# Mutating a minibinder against molybdenum cofactor guanylyltransferase

The target, molybdenum cofactor guanylyltransferase from the Alteromonas/Salinimonas group: MLHGVVLAGGQSRRMGQDKAMMQYKGNTLIQCASKILRSAGCQEILVSRNEDGYVGDKIPHVGPLGGVHGVLTFLGENKKSANAELLVLPVDMPLMLPTFLSAMVNYGRAQKRACYVRSRFMPFYMPIEKNTIPTLEDYLIEKNKRRVVGFLKSINALTFENLYDDNTKNSQWLNVNSPSDWPKEYGSI

The starting 65-residue minibinder: MTEREKLEKALPKLKKILADMIRKGYSLSRIEIVKAMIADTEKILRTGEGDGEQIINWYRFLFQN

Predicted starting complex, target first:
């Protein structure tokens, strides 16, 4: 089962703003992310946030991987980890395209490995394995590391295509000058 | 052209692109992107639900540009 994870916790407050409570086109960013994840094929949505009604962190103050760990622990405690997978999306990407996410999930499934967007660490896809929680706990607690990409590399994650424009948050990601190795000469639409 | 008409034009082209990419040995990650575009286009044409503008913009950016 593919679980969608909305990362809506941590220090999203700058200048007194809580990004998770911001709105985009009449929906909260949590609602936007949840809809994106469902459209990408997630059957269940879990929201990581340290408030009642959400999945809270078990290990405090360890950044976004604390939210991922909280969700993994929640699934384990409810006996939902077997043959389970995560698709993790931060709340601050309301323009993320479900088609892109489903392509990334299908790539990770075909390779039987986690994967993340090249040159970024979010969003990412990860299958849940028996050693997933112990590996993440070792990374966070014993090794005292926090960086998402460091964890993903430790579980042999692959990179996926980056079609997103890093220069702006709005609809500019379709204007990225991607590598030219896409086929041409099929005519206009 | 309407969004639906553009999608109807795009679908056979996307299928040909996919077949050619597989034959020429393109990376699996790029193949999965085209497969997802095809699947979403078919879903939009069948149900009317989805973001057809996204598919059209991706086609133009990746394959016409």
């Amino acid at each position: 089962m593919l679980h969608g994870v909305v990362l809506a916790g941590g220090q999203s407050r700058r200048m007194g703003q809580d990004k998770a409570m911001m709105q985009y086109k009449g929906n909260t960013l949590i609602q936007c992310a949840s809809k994106i994840l469902r459209s990408a094929g997630c059957q269940e949505i879990l929201v990581s946030r340290n408030e009642d009604g959400y999945v809270g962190d078990k290990i405090p103050h360890v950044g976004p991987l604390g939210g991922v760990h909280g969700v993994l622990t929640f699934l384990g405690e409810n006996k939902k980890s077997a043959n389970a997978e995560l698709l993790v999306l931060p709340v601050d990407m309301p323009l993320m395209l479900p088609t892109f996410l489903s392509a990334m999930v299908n790539y990770g499934r075909a390779q039987k490995r986690a994967c993340y967007v090249r040159s970024r660490f979010m969003p990412f896809y990860m299958p849940i394995e028996k050693n997933t929680i112990p590996t993440l706990e070792d990374y966070l607690i014993e090794k005292n590391k926090r960086r998402v990409v460091g964890f993903l590399k430790s579980i042999n994650a692959l990179t996926f295509e980056n079609l997103y424009d890093d220069n702006t948050k709005n609809s500019q990601w379709l204007n990225v000058n991607s590598p030219s190795d896409w086929p041409k000469e099929y005519g206009s639409i | 052209m309407t969004e639906r008409e553009k999608l109807e034009k795009a679908l056979p082209k996307l299928k040909k692109i996919l077949a050619d990419m597989i034959r020429k040995g393109y990376s699996l990650s790029r193949i999965e992107i085209v497969k997802a575009m095809i699947a979403d286009t078919e879903k939009i044409l069948r149900t009317g639900e989805g973001d057809g503008e996204q598919i059209i913009n991706w086609y133009r950016f990746l394959f016409q540009n």

The site had three main parts. Binder helix 1 lay along the target's C-terminal loop, from Trp182 to Ile189. Helix 2 crossed a target helix bearing Ala103 and Tyr107 and reached the acidic Glu161 and Asp181. Helix 3 covered a hydrophobic patch around target Leu97, Leu163 and Leu174 and also met the C-terminal loop.

All structures and outcomes here came from computation, not measurement. Each candidate was made from, and compared with, the best design so far, called the reference.

## Candidate 1: A36L

With A36L in helix 2, predicted affinity fell. Binder Ala36 had rested against target Ala103, whereas the mutant could not be placed reliably on the target. Facing alanines let helices approach closely, so leucine was probably too bulky. Ala36 stayed.

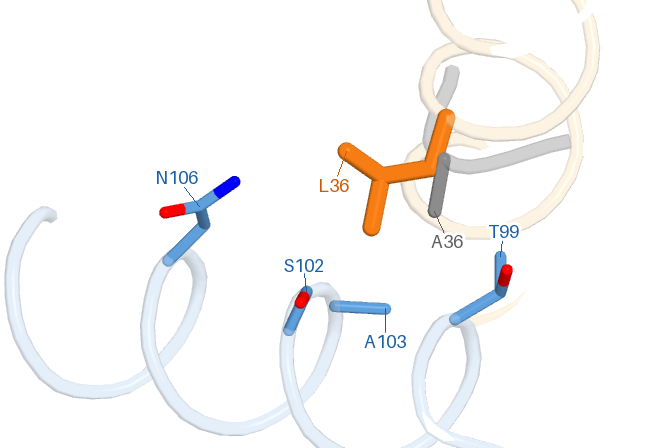
A36L near target Thr99, Ser102, Ala103 and Asn106, with the old side chain in gray, the new one in orange and target residues in blue. Throughout, dashed lines are the polar contacts of just the one model drawn; the text counts only contacts that most of the models share.

## Candidate 2: I33V

I33V, also in helix 2, weakened the modelled interaction and was dropped. Binder Ile33 had nestled among target Ala103, Phe160, Glu161, Leu163 and Trp182. The valine version gave no trustworthy complex, but removing one carbon may have left this largely hydrophobic pocket underfilled.

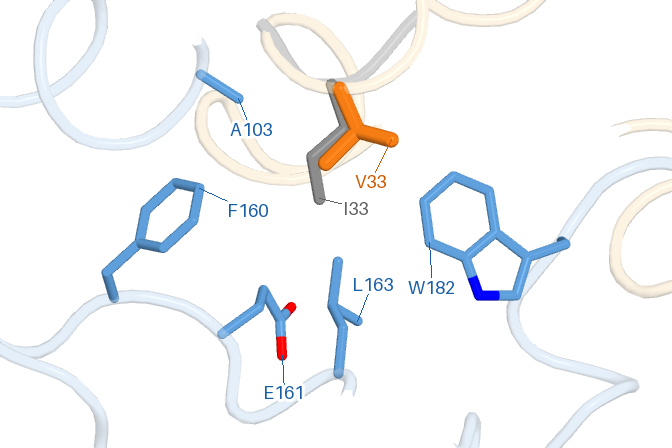
I33V among target Ala103, Phe160, Glu161, Leu163 and Trp182.

## Candidate 3: S27T, D40N and N57K

Combining S27T in the first loop, D40N in helix 2 and N57K in helix 3 left predicted affinity about the same, so the reference stood. Binder Asp40 had hydrogen-bonded to target Thr99, which Asn40 only grazed. Binder position 27 still brushed target Glu161, while positions 57 and 58 lost touch with target Leu174. The hydrogen bond seemed dispensable, unless another mutation compensated.

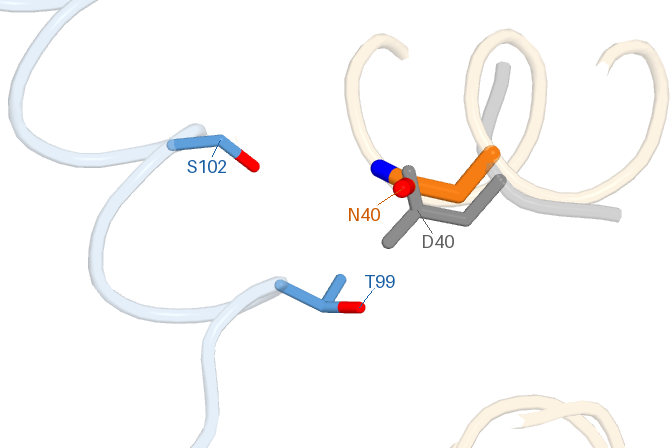
D40N beside target Thr99 and Ser102.

## Candidate 4: K16H, R30L and Y59R

The candidate carrying K16H, R30L and Y59R, one per helix, came out behind in the prediction and was discarded. In the reference, binder Arg30 formed salt bridges with target Glu161 and Asp181, while binder Lys16 and Tyr59 held the target's C-terminal loop. Leucine cannot pair with those acids, a plausible cost, but with three mutations and an uncertain binding mode the cause remained open.

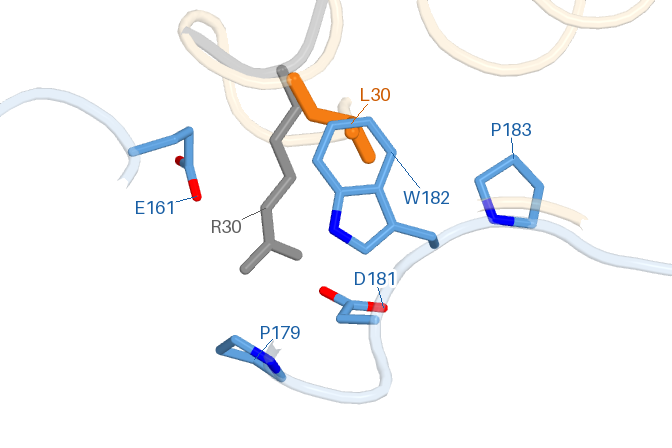
R30L overlaid on the reference pose, near target Glu161, Asp181 and Trp182.

## Candidate 5: D20L, V34W and W58M

D20L, V34W and W58M, again one per helix, made predicted affinity fall sharply, and none was kept. Binder Asp20 had hydrogen-bonded to target Tyr186, Val34 had skimmed target Trp182, and Trp58 had covered the hydrophobic patch. No dependable complex emerged. A lost hydrogen bond, crowding by the new tryptophan and reduced coverage of the patch were all possible causes.

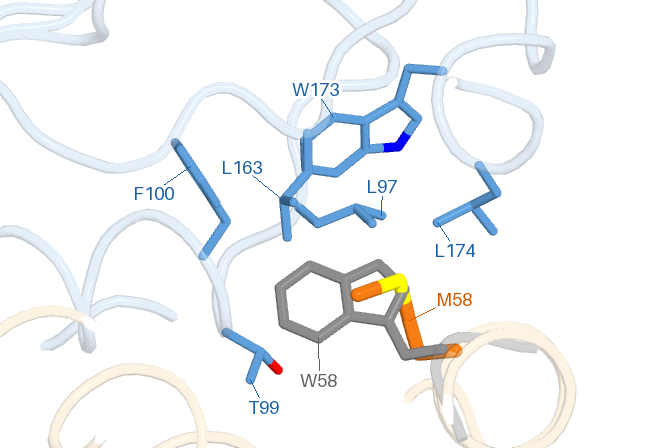
W58M overlaid on the reference pose, near target Leu97, Phe100, Leu163 and Leu174.

## Candidate 6: S27D and Q64E

With the loop mutations S27D and Q64E, the binder was predicted to bind more weakly, and both were rejected. Binder Ser27 had sat near target Glu161, and binder Gln64 had hydrogen-bonded to the backbone of target Ile189. The mutant's placement was uncertain, but the new acids may have been repelled by Glu161 and the target chain's terminal carboxylate.

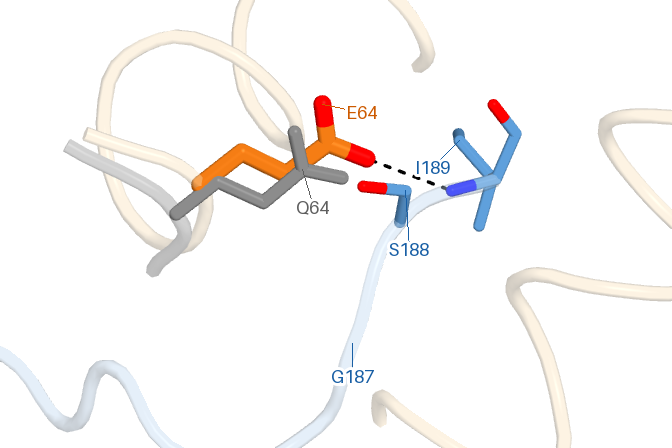
Q64E beside target Gly187, Ser188 and Ile189.

## Candidate 7: K6L and Y59F

K6L in helix 1 and Y59F in helix 3 came out about level in the prediction and were not adopted. Lacking the hydroxyl, binder Phe59 lost hydrogen bonds to the backbone of target Tyr186 and Gly187 but still leaned on Ile189. Binder Leu6 gained contact with that isoleucine as binder Ile56 lost it. Either these changes offset one another or none mattered much.

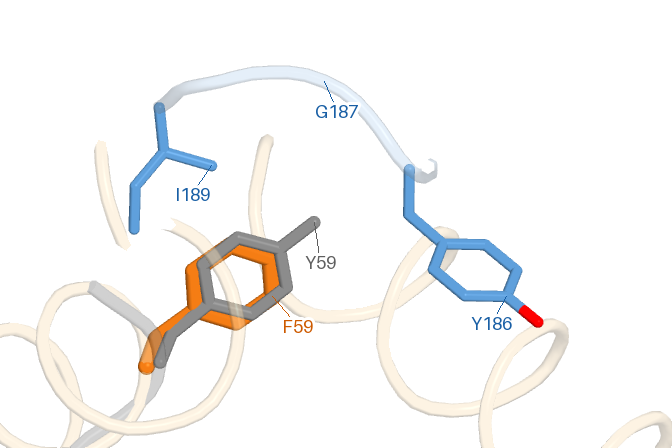
Y59F beside target Tyr186, Gly187 and Ile189.

## Candidate 8: A10M, K13L and E32Y

A10M and K13L in helix 1, together with E32Y in helix 2, made the modelled interaction much stronger. This candidate became the reference.

Binder Glu32 had lain against target Ala103, Asn106 and Tyr107. Tyr32 kept the last two and reached Ala110, offering the helix a broad ring in place of a charge. Binder Met10 put a longer nonpolar side chain against target Ile189. Binder Leu13 met target Gly187, giving up lysine's hydrogen bond to the Tyr186 backbone. Better nonpolar packing probably outweighed this and other lost contacts, though no mutation could be credited alone.

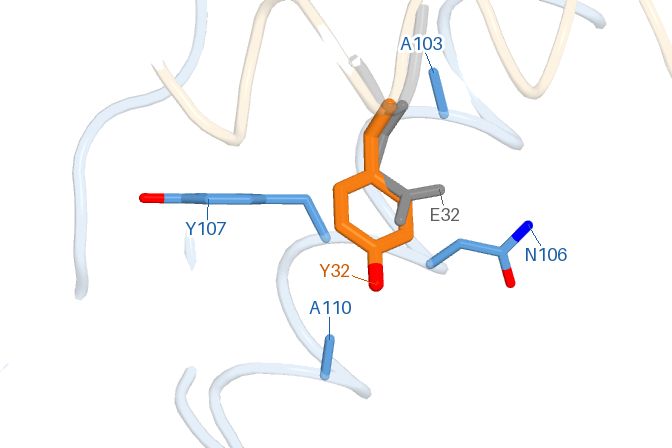
E32Y alongside target Ala103, Asn106, Tyr107 and Ala110.

## Candidate 9: I56L, L62N and F63E

Predicted affinity fell with I56L, L62N and F63E in helix 3, so the reference held. Binder Leu56 preserved contact with target Ile189. However, binder Asn62 lost target Val176 and a hydrogen bond to Lys184, and binder Glu63 hardly engaged the target where phenylalanine had covered Trp182 and Pro183. Binder Met21 and Arg30 also slipped off Trp182, suggesting that the polar replacements loosened a shared hydrophobic cluster.

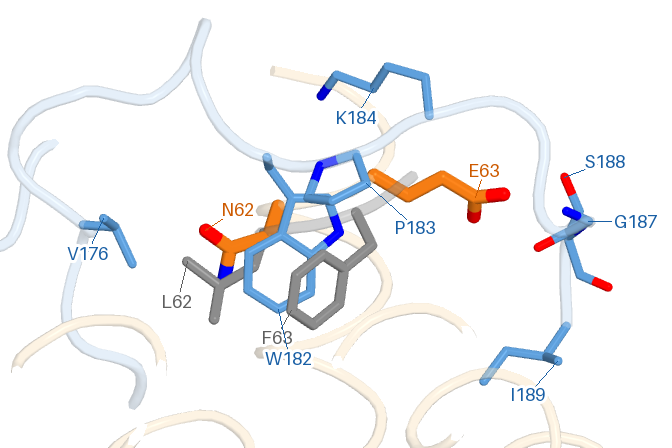
L62N and F63E near target Val176, Trp182, Pro183 and Lys184.

## Candidate 10: M10V and R30L

M10V in helix 1 plus R30L in helix 2 came out far behind in the prediction and went no further. There was no reliable complex to inspect. Valine may have reached target Ile189 less well than methionine, and leucine could not replace arginine's salt bridge to target Glu161 or its hydrogen bond to the Asp181 backbone. R30L had now appeared in two setbacks, though never alone.

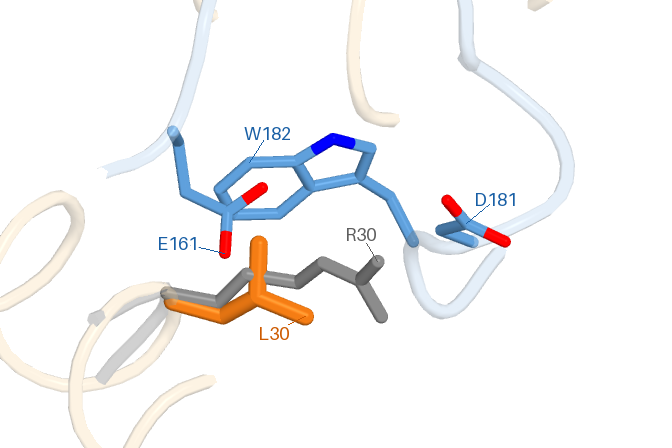
R30L beside target Glu161, Asp181 and Trp182.

## Candidate 11: Y26L and I55P

After Y26L in the first loop and I55P in helix 3, the modelled interaction got much weaker, and neither was retained. Binder Tyr26 had rested on target Pro183, and binder Ile55 had brushed target Thr99. Neither replacement made a lasting contact. Proline also lacks the backbone NH that helices use for hydrogen bonding, so it may have disturbed helix 3.

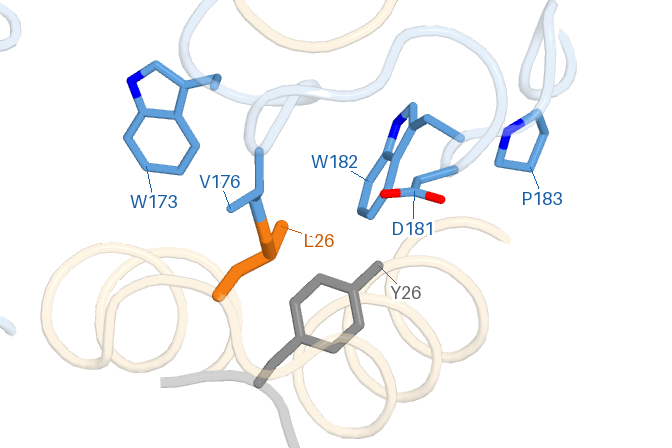
Y26L near target Asp181, Trp182 and Pro183.

## Candidate 12: I55L and F61M

With I55L and F61M in helix 3, predicted affinity rose, and both entered the reference. The old side chains had made only glancing contacts in the previous reference. Now binder Leu55 settled against target Thr99, and binder Met61 against target Leu174. Different branching and a flexible chain probably fitted the edges of the patch better, although their contributions were not separated.

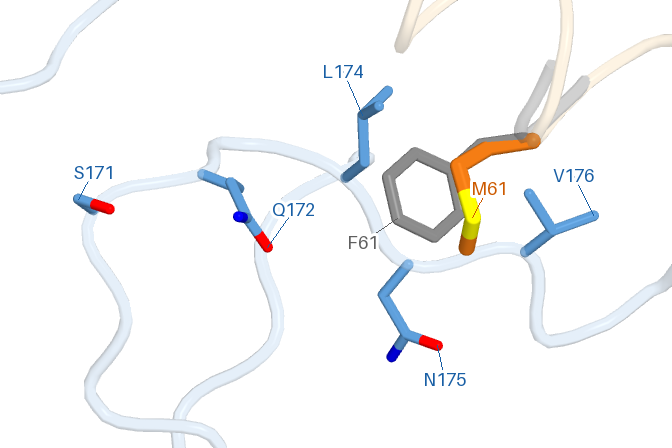
F61M near target Leu174, Asn175 and Val176.

## Candidate 13: W58F

The helix 3 mutant W58F was predicted to bind more tightly and became the reference. Binder Trp58 had contacted target Phe100, Leu163 and Leu174, whereas Phe58 met Leu97, Thr99 and Leu163. Binder Ile33 also gained target Phe100 and Ala103, although binder Arg60 lost packing against target Ile189. The smaller ring may have let helix 2 seat more closely.

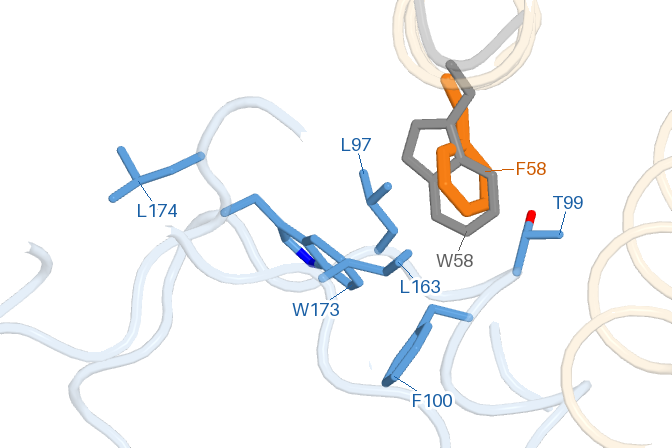
W58F among target Leu97, Thr99, Phe100, Leu163 and Leu174.

## Candidate 14: S29D and F58M

S29D in helix 2 and F58M in helix 3 lowered predicted affinity and were set aside. Binder Ser29 had hydrogen-bonded to target Glu161. Asp29 bonded to that residue's backbone and gained a salt bridge with target Arg118, but brought its negative charge close to Glu161's. Binder Met58 traded target Leu163 for Leu174. Charge repulsion, loss of the ring or both may have outweighed the new salt bridge.

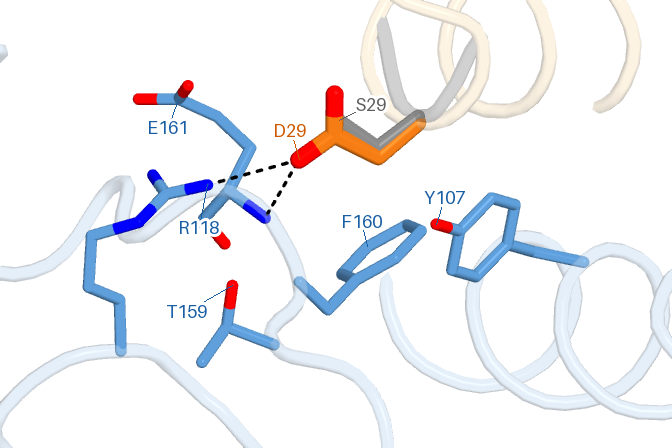
S29D near target Tyr107, Arg118, Phe160 and Glu161.

## Candidate 15: L13V

L13V in helix 1 left the modelled interaction essentially unchanged, and leucine stayed. In this reference, binder Leu13 only skimmed target Gly187 and Ile189, while Val13 rested on target Tyr186. Binder Gln64 moved its hydrogen bond from the backbone of Ile189 to that of Gly187. The target's tail apparently accommodated either side chain.

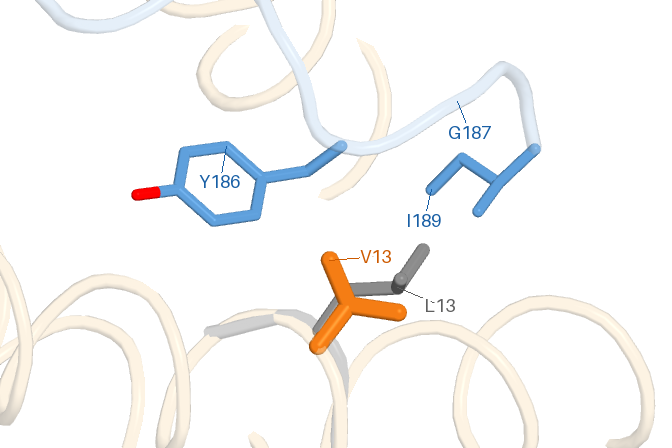
L13V beside target Tyr186, Gly187 and Ile189.

## The final design

Candidate 13 was the best overall and came out far ahead of the start in the prediction. It carried A10M, K13L, E32Y, I55L, W58F and F61M.

Final sequence: MTEREKLEKMLPLLKKILADMIRKGYSLSRIYIVKAMIADTEKILRTGEGDGEQLINFYRMLFQN

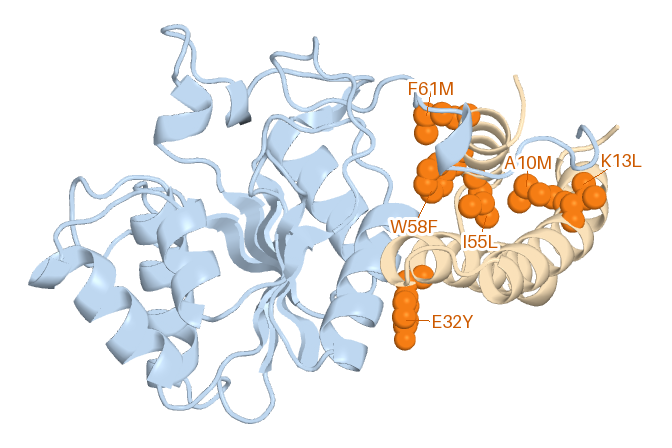
The final complex, with the target in pale blue, the binder in pale orange and side chains that differ from the start as orange spheres.

## What this target wants from a binder

On helix 2, the predictions favored closely matched side chains: a small alanine at binder position 36, opposite target Ala103, and isoleucine over valine at 33, beside target Phe160 and Trp182. On helix 3, they favored phenylalanine over tryptophan at 58, flanked by Leu55 and Met61. Binder Tyr32 on the target helix, with Met10 and Leu13 near its tail, gave a large predicted gain as a group.

Combined mutations suggested keeping binder Arg30 and neutral Ser27 and Ser29 near target Glu161, and binder Tyr26, Leu62 and Phe63 around target Trp182 and Pro183. The predictions disfavored leucine's bulk at 36 and, with less certain attribution, new acids near Glu161, polar side chains at 62 and 63, and proline in helix 3.